The target is a TlpA family protein disulfide reductase from Gammaproteobacteria, possibly a single domain of it. Its site combines a largely hydrophobic N-terminal helix with a patch built mostly from loops.

Target sequence: MLKRLTSLMIVLTCLSASCFASDDTKPLQEFADFKAQHKGKVIYLDFWASWCTPCRKSFPWMNDMQAKYQQAGLVVVSVNLDSKRDNAIAFLQQTPADFHILYDEKGLLAKQFKLKGMPSSYLFNREGELVSAHTGFNGTKKVLYEQEITQQLAQ

Starting minibinder: SIDLAITLALLALHIIAIIALSIKRKKVRKELKRHRKRYRRHKKKYGKEADDNPKTQFYHFLVHMTEAELEETEARIAVHTINLTIGVTLLLQ

A model of the two together, with the target as the first chain:
Amino acid sequence: MLKRLTSLMIVLTCLSASCFASDDTKPLQEFADFKAQHKGKVIYLDFWASWCTPCRKSFPWMNDMQAKYQQAGLVVVSVNLDSKRDNAIAFLQQTPADFHILYDEKGLLAKQFKLKGMPSSYLFNREGELVSAHTGFNGTKKVLYEQEITQQLAQ
Amino acid sequence: SIDLAITLALLALHIIAIIALSIKRKKVRKELKRHRKRYRRHKKKYGKEADDNPKTQFYHFLVHMTEAELEETEARIAVHTINLTIGVTLLLQ
């Protein structure tokens, strides 16, 4: 009886530890790998969440940017900040992305970039250096963002 | 016996975890209250335009992240509490 109780408690404790195990560094490594994979390209990085109303407005524009400038060397990537990935997946079913999505369910990339607003966007040159950072998205800002993209693509 | 010693050690680990997580829960609840107050203040300040304001949406992000942290903390407390209850109940038989 006691031997069976000991075995049960070991199993319950191990299952509990397994249930809450997480790779806290995974999104940081995934972004680093993405940058390495796209060395020599201009990278437009976006942060969004399914509950963020203005974040939706940028998705058609980002699809257009990816399509328009892909051969010139633009890569668009967006970091999802939903804590529950099912919410992000449901959003993407209604609002398809023609660009790469990274999931940052614990907000580690958001913390690394020291986000101050949503949506936020970051532009990296062909050398992988951050050359522009912005908060918000609207009709005026998308003109500016595309100008910055084309300036970096000309480098 | 070795079996009893191992069982008691595992029960103690669950107790220690519950205490540590309860302290964390209190801190997270306090942080959540602060973020919610900041978010509500910004929503009131910007009225109809609040949802389009990047700073308001950032405070909304902080609320969501802190709510998720609280939910995880409460789930961990519940699991440790259930395991502790099972272990103590069966040991006392």
């Amino acid at each position: 009886m006691l031997k069976r109780l000991t075995s049960l408690m070991i199993v319950l404790t191990c299952l509990s530890a397994s249930c809450f195990a997480s790779d806290d560094t995974k999104p940081l490594q995934e972004f680093a790998d993405f940058k390495a994979q796209h060395k020599g390209k201009v990278i437009y990085l976006d942060f969004w969440a399914s509950w963020c109303t203005p974040c939706r407005k940028s998705f058609p524009w980002m699809n257009d940017m990816q399509a328009k400038y892909q051969q010139a060397g633009l890569v668009v990537v967006s970091v999802n900040l939903d804590s529950k990935r099912d919410n992000a997946i449901a959003f993407l079913q209604q609002t398809p992305a023609d660009f790469h999505i990274l999931y940052d369910e614990k907000g580690l990339l958001a913390k690394q970039f020291k986000l101050k607003g949503m949506p936020s966007s970051y532009l990296f040159n062909r050398e992988g250096e951050l050359v522009s950072a912005h908060t918000g998205f609207n009709g005026t800002k998308k003109v500016l963002y595309e100008q910055e993209i084309t300036q970096q693509l000309a480098q | 016996s070795i079996d009893l010693a191992i069982t008691l050690a595992l029960l103690a680990l669950h107790i220690i975890a519950i205490i540590a997580l309860s302290i964390k829960r209190k801190k997270v609840r306090k942080e959540l209250k602060r973020h919610r107050k900041r978010y509500r203040r910004h929503k009131k300040k910007y009225g109809k335009e609040a949802d389009d304001n990047p700073k308001t949406q950032f405070y909304h992000f902080l609320v969501h992240m802190t709510e998720a942290e609280l939910e995880e903390t409460e789930a961990r407390i519940a699991v440790h509490t259930i395991n502790l209850t099972i272990g103590v109940t069966l040991l006392l038989q």

The binder's first helix lies along the target's N-terminal helix. Its second runs from the loops around target Trp51 and Met118 back to that same helix. All structures and binding outcomes here come from prediction, not measurement. Each variant edits the binder and is compared with the parent, the best design so far.

## Variant 1

What happens when p.Ala68Asn and p.Leu91Ala are made in the second helix?

Prediction: The variant scores below the parent, and both edits are dropped. Asn68 presses closer to target Ser83, while Ala91 gives up most of leucine's hydrophobic contact with target Leu5. Binder Met65 also leaves target Lys106. Either edit could be responsible.

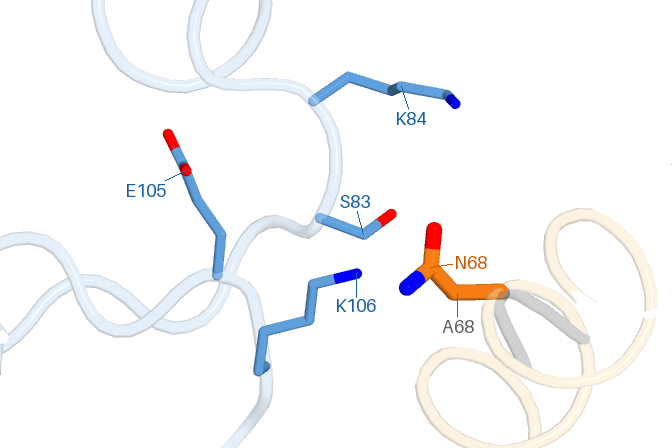
p.Ala68Asn near target Ser83 and Lys84, with the old side chain gray, the new one orange and target residues blue. Each close-up shows one of several predicted models, with close polar atoms joined by dashes; the text goes by what most predictions agree on, which may be fewer bonds.

## Variant 2

How does the second helix respond to p.Phe58Asn with p.Asn83Met?

Prediction: The modelled interface deteriorates sharply, so the parent stays. No reliable binding arrangement emerges. In the parent, Phe58 covers target Leu115, Lys116 and Gly117, and Asn83 touches target Leu12 and hydrogen-bonds to Ser16. The edits remove an aromatic ring and a polar amide together, so their effects cannot be separated.

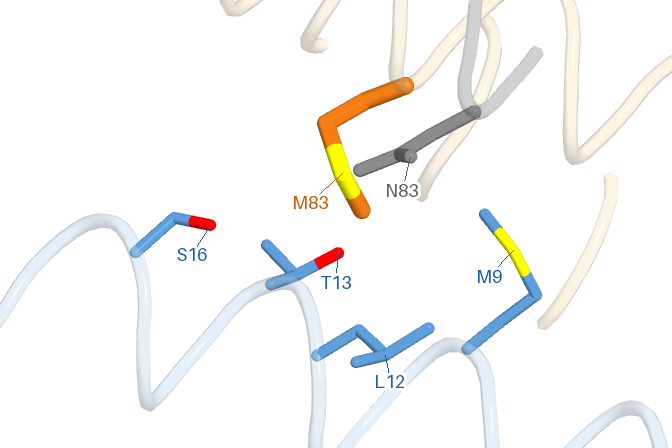
p.Asn83Met with target Leu12 and Ser16.

## Variant 3

What follows from p.Leu8Ile and p.His64Gln, one in each helix?

Prediction: The variant scores level with the parent and is not kept. Neither residue at position 8 steadily meets the target, and Gln64 loses histidine's contact with target Trp51. Binder Pro54 loses its backbone hydrogen bond to target Met118 and its contacts with Gly117 and Gly136. New contacts, including a salt bridge from binder Glu31 to target Lys111, may compensate.

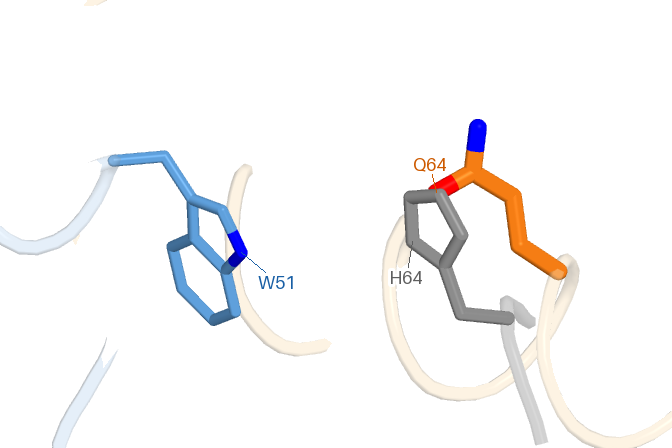
p.His64Gln beside target Trp51.

## Variant 4

How do p.Phe61Tyr and p.Met65Leu, a helical turn apart, fare?

Prediction: The modelled interface improves, and both edits enter the parent. Tyr61 keeps phenylalanine's place against target Trp51, Leu81, Ala110 and Met118, a hydrophobic pocket suited to a ring. Leu65 retains target Lys106 but lets go of Glu105. These contacts do not explain the gain, and neither edit can take sole credit.

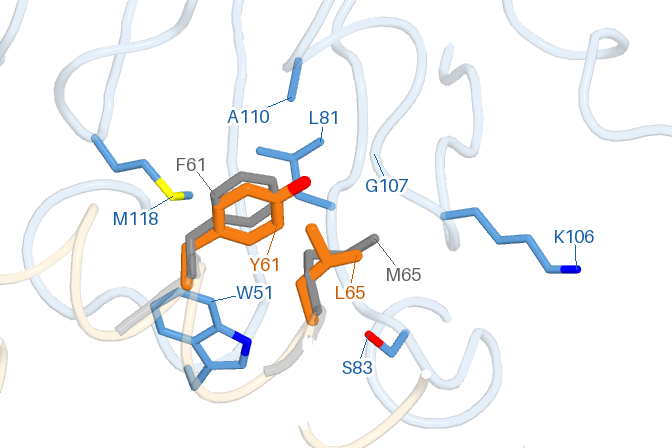
p.Phe61Tyr and p.Met65Leu among target Trp51, Leu81, Lys106, Ala110 and Met118.

## Variant 5

What does p.Ala68Thr do on its own?

Prediction: It scores below the parent, so alanine stays. Thr68 rests against target Ser83, which alanine only grazes, and binder Asn83 gains contact with target Leu12. The extra contact brings no benefit, perhaps because a branched side chain crowds this spot or suits the helix less well.

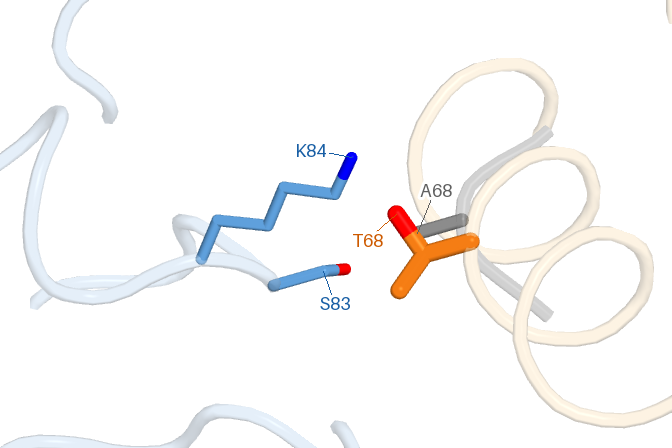
p.Ala68Thr next to target Ser83 and Lys84.

## Variant 6

What is the effect of p.Leu65Asn with p.Val79His?

Prediction: The modelled interface holds steady, and the parent is retained. Asn65 only skims target Glu105, Lys106 and Gly107, where leucine leans on Lys106. His79 keeps valine's contact with target Phe20 and adds a hydrogen bond to Ser16, while binder Ile86 leaves target Leu12. Gains and losses may cancel.

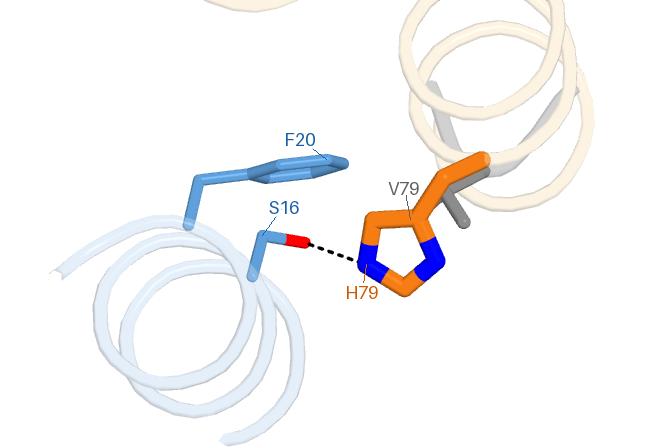
p.Val79His with target Ser16 and Phe20.

## Variant 7

Where do p.Phe58Leu and p.Tyr61Arg take the design?

Prediction: The variant scores far below the parent and is discarded. The binder shifts, with Leu58 moving from target residues 115–117 to Trp51 and Leu81. Arg61 leaves that pocket for target Ser83, Lys106 and a hydrogen bond to the Glu105 backbone. Binder Pro54 also loses its bond to target Met118. A charged group probably suits the pocket poorly, though both rings are removed at once.

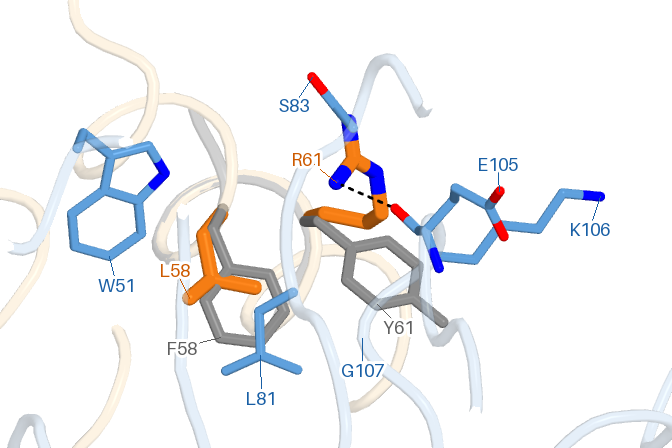
p.Tyr61Arg and p.Phe58Leu near target Trp51, Leu81 and Glu105, with the old binder laid onto the new pose.

## Variant 8

What comes of p.Thr7Ile in the first helix and p.Asp52Gly in the connecting loop?

Prediction: The modelled interface deteriorates, and neither edit is kept. Ile7 adds contact with target Leu2 but cannot make threonine's hydrogen bond to target Thr6. Gly52 loses aspartate's faint contact with target Pro54 and Lys57, and binder Pro54 slips from target Gly117, Met118 and Gly136. The missing bonds or a more flexible loop could be the cause.

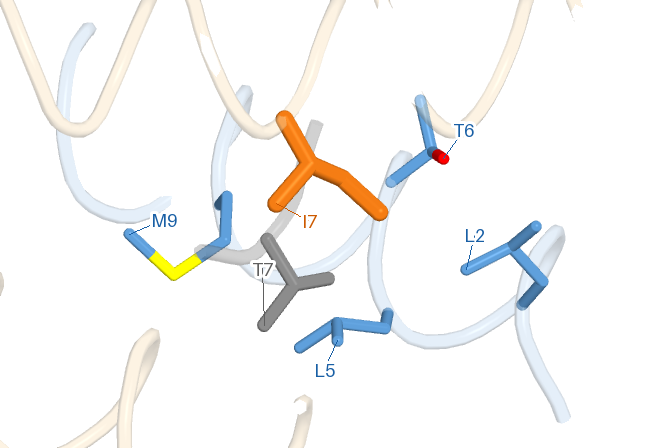
p.Thr7Ile against target Leu2, Leu5 and Thr6.

## Variant 9

How does the isomer swap p.Leu65Ile turn out?

Prediction: It scores below the parent, which keeps leucine. Ile65 meets target Lys111 instead of Lys106. Binder Glu69 gains a salt bridge to target Lys111, but binder Pro54 loses its bond to target Met118. Branching close to the backbone may alter how the helix sits.

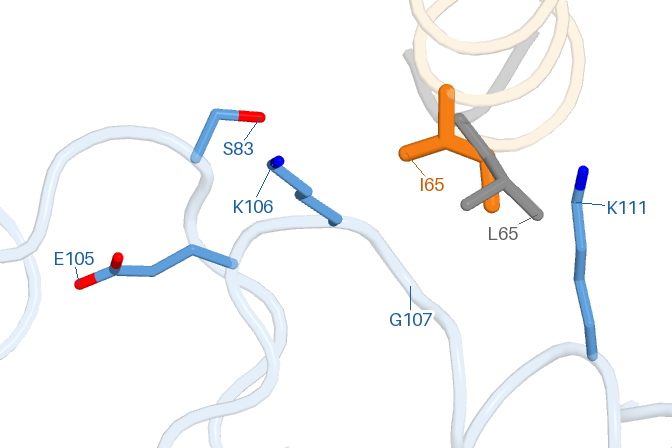
p.Leu65Ile near target Lys106 and Lys111.

## Variant 10

What does p.Tyr61Asn do by itself?

Prediction: The modelled interface deteriorates, so tyrosine remains. The binder shifts, and Asn61 trades the pocket for hydrogen bonds to target Ser83 and the Glu105 backbone. Binder Pro54 again parts from target Met118. As with arginine, polar contacts at the rim seem a poor substitute for a ring inside.

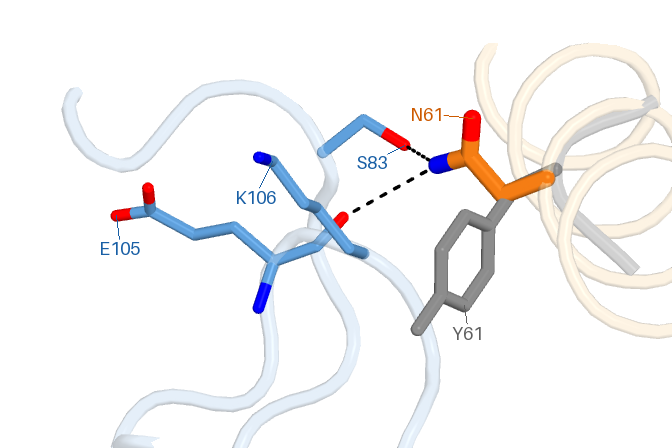
p.Tyr61Asn with target Ser83, Glu105 and Lys106, the old binder laid onto the new pose.

## Variant 11

What results from the acidic pair p.Leu4Glu and p.Leu65Glu?

Prediction: The variant scores on a par with the parent and is set aside. Glu4 lies closer to target Leu2 than leucine does. Glu65 only brushes target Lys106 and Gly107, forming no salt bridge. As with asparagine, close packing at position 65 appears dispensable, although both variants carry a second edit.

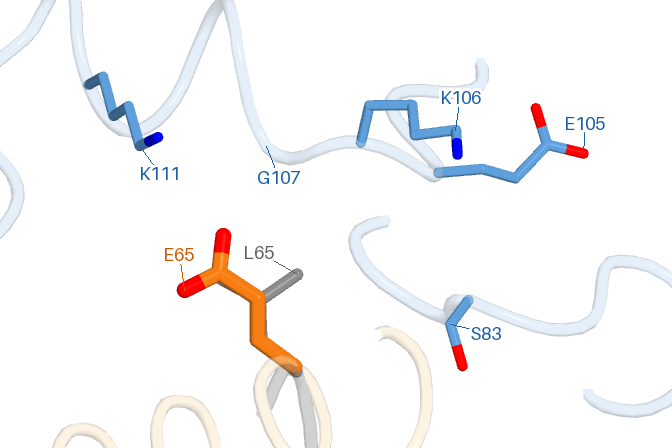
p.Leu65Glu near target Lys106 and Gly107.

## Variant 12

What does p.Asp3Phe do at the start of the first helix?

Prediction: The modelled interface is about as good as before, and aspartate stays. Phe3 keeps target Leu2 but loses Lys3 and the backbone hydrogen bond involving target Thr6. Binder Ile6, Thr7 and Ile86 also shed contacts with the target helix. The contacts do not explain why these losses cost so little.

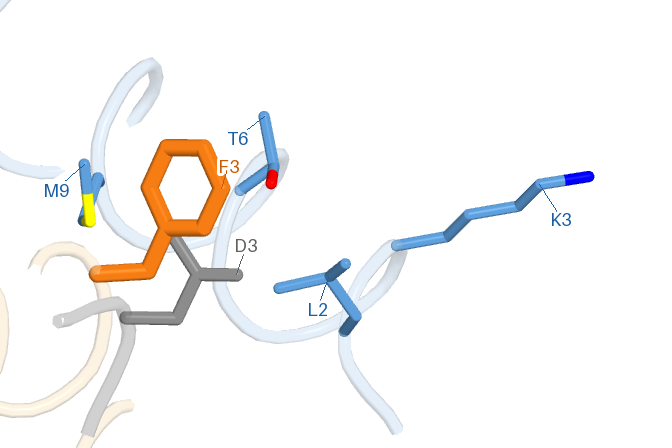
p.Asp3Phe with target Leu2, Lys3 and Thr6.

## Variant 13

How does the long, charged side chain of p.Ala68Lys fare?

Prediction: The variant scores below the parent and is dropped. Lys68 loses alanine's light touch on target Ser83 and finds no lasting partner, while binder Pro54 leaves target Gly117, Met118 and Gly136. Together with the asparagine and threonine variants, this suggests that position 68 prefers a small residue.

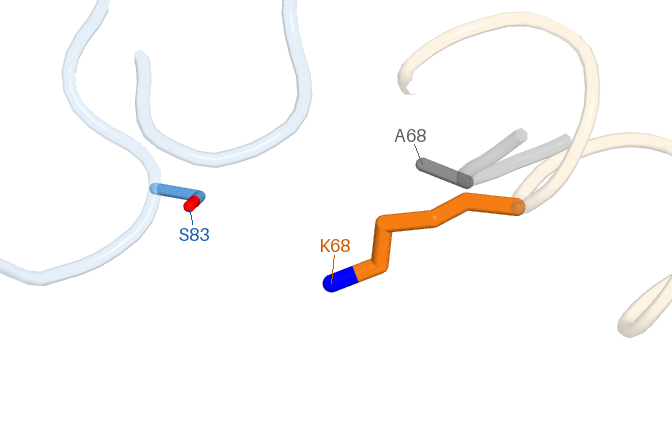
p.Ala68Lys near target Ser83.

## Variant 14

What happens when p.Gln57Asn shortens a side chain early in the second helix?

Prediction: The modelled interface improves, and Asn57 joins the parent. Glutamine touches target Cys52, Pro54 and Met118. Asparagine instead sits against target Trp51 and Met118 and hydrogen-bonds to the Met118 backbone. The shorter amide seems well placed to satisfy this exposed piece of main chain.

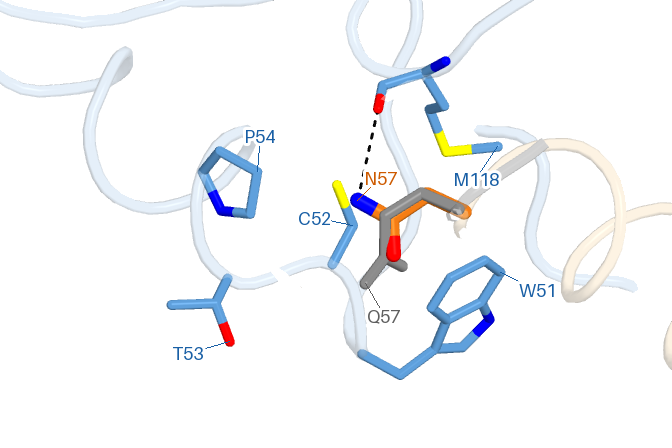
p.Gln57Asn among target Trp51, Cys52, Pro54 and Met118.

## Variant 15

What do p.Asn57Thr and p.Arg76Ile do together?

Prediction: They score below the parent, and neither is carried forward. Thr57 keeps the hydrogen bond to target Met118 but loses Trp51, and binder Pro54 loses its own bond to Met118. Ile76 still touches target Phe20 but cannot hydrogen-bond to its backbone as arginine does. Either edit may contribute.

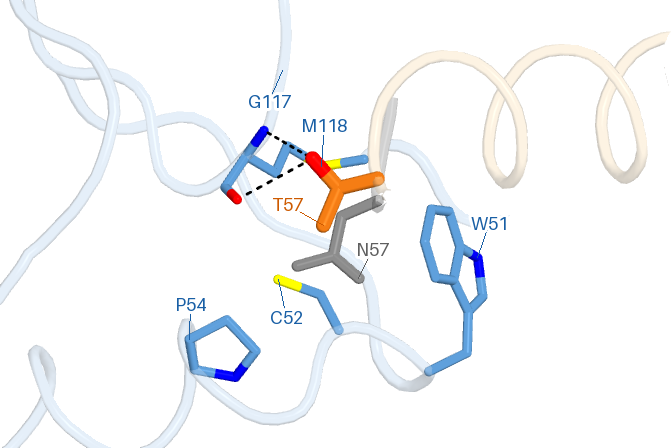
p.Asn57Thr with target Trp51 and Met118.

## Variant 16

What is the outcome of p.Phe58Tyr with p.Glu72Tyr?

Prediction: The modelled interface is essentially unchanged, so the parent stands. Tyr58 preserves the ring's contacts and adds a hydrogen bond to the backbone of target Leu115. Tyr72 swaps a salt bridge to target Lys106 for contact with Phe20 and a hydrogen bond to its backbone. Binder Glu71 loses its salt bridge to target Lys84. The new bonds may simply offset the old.

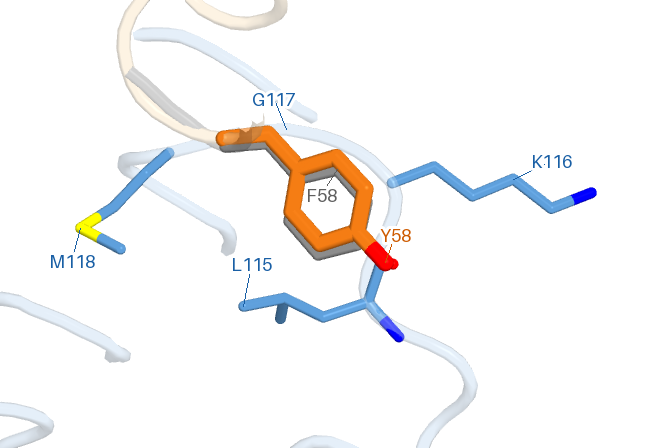
p.Phe58Tyr beside target Leu115, Lys116 and Gly117.

## Variant 17

What changes with the longer acid of p.Asp3Glu?

Prediction: The variant scores about even with the parent and is not adopted. Glu3 keeps target Leu2, Lys3 and the backbone hydrogen bond, losing only the packing against Thr6. As with phenylalanine, the position appears tolerant.

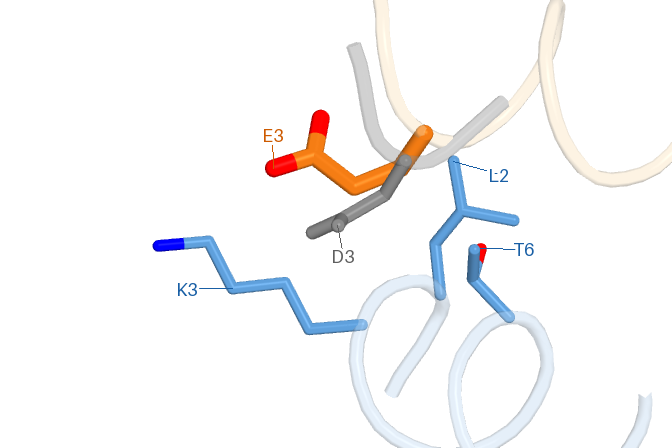
p.Asp3Glu with target Leu2, Lys3 and Thr6.

## The resulting design

The best design is variant 14, carrying p.Gln57Asn, p.Phe61Tyr and p.Met65Leu. It scores far above the start, with a confidently predicted interface.

Final sequence: SIDLAITLALLALHIIAIIALSIKRKKVRKELKRHRKRYRRHKKKYGKEADDNPKTNFYHYLVHLTEAELEETEARIAVHTINLTIGVTLLLQ

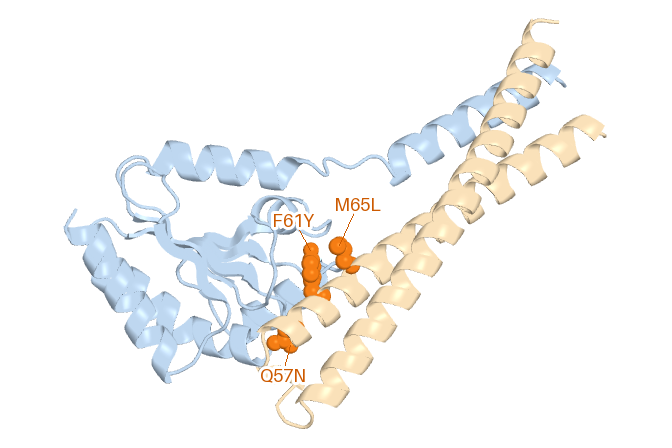
The whole final complex, with the target pale blue, the binder pale orange and side chains that differ from the start as orange spheres.

## What this target wants

At the loop patch, the predictions favor an aromatic ring at binder position 61, in the pocket of target Trp51, Leu81, Ala110 and Met118, and asparagine at 57 to bond with the Met118 backbone. They also appear to favor phenylalanine or tyrosine at 58, though that position is never edited alone. Binder Pro54 often loses its bond to target Met118 in lower-scoring variants, but it does so in a level one too.

Along the target's N-terminal helix, the best model uses hydrophobic binder residues such as Leu10, Val79, Ile86 and Leu91, with hydrogen bonds from binder Thr7, His14, Arg76 and Asn83. None of these is tested alone. Binder position 3 accepts varied side chains, and position 65 appears to tolerate polar ones.

The predictions argue against small polar or charged residues at 61, losing the ring at 58, isoleucine at 65, and replacing Ala68 with a larger residue.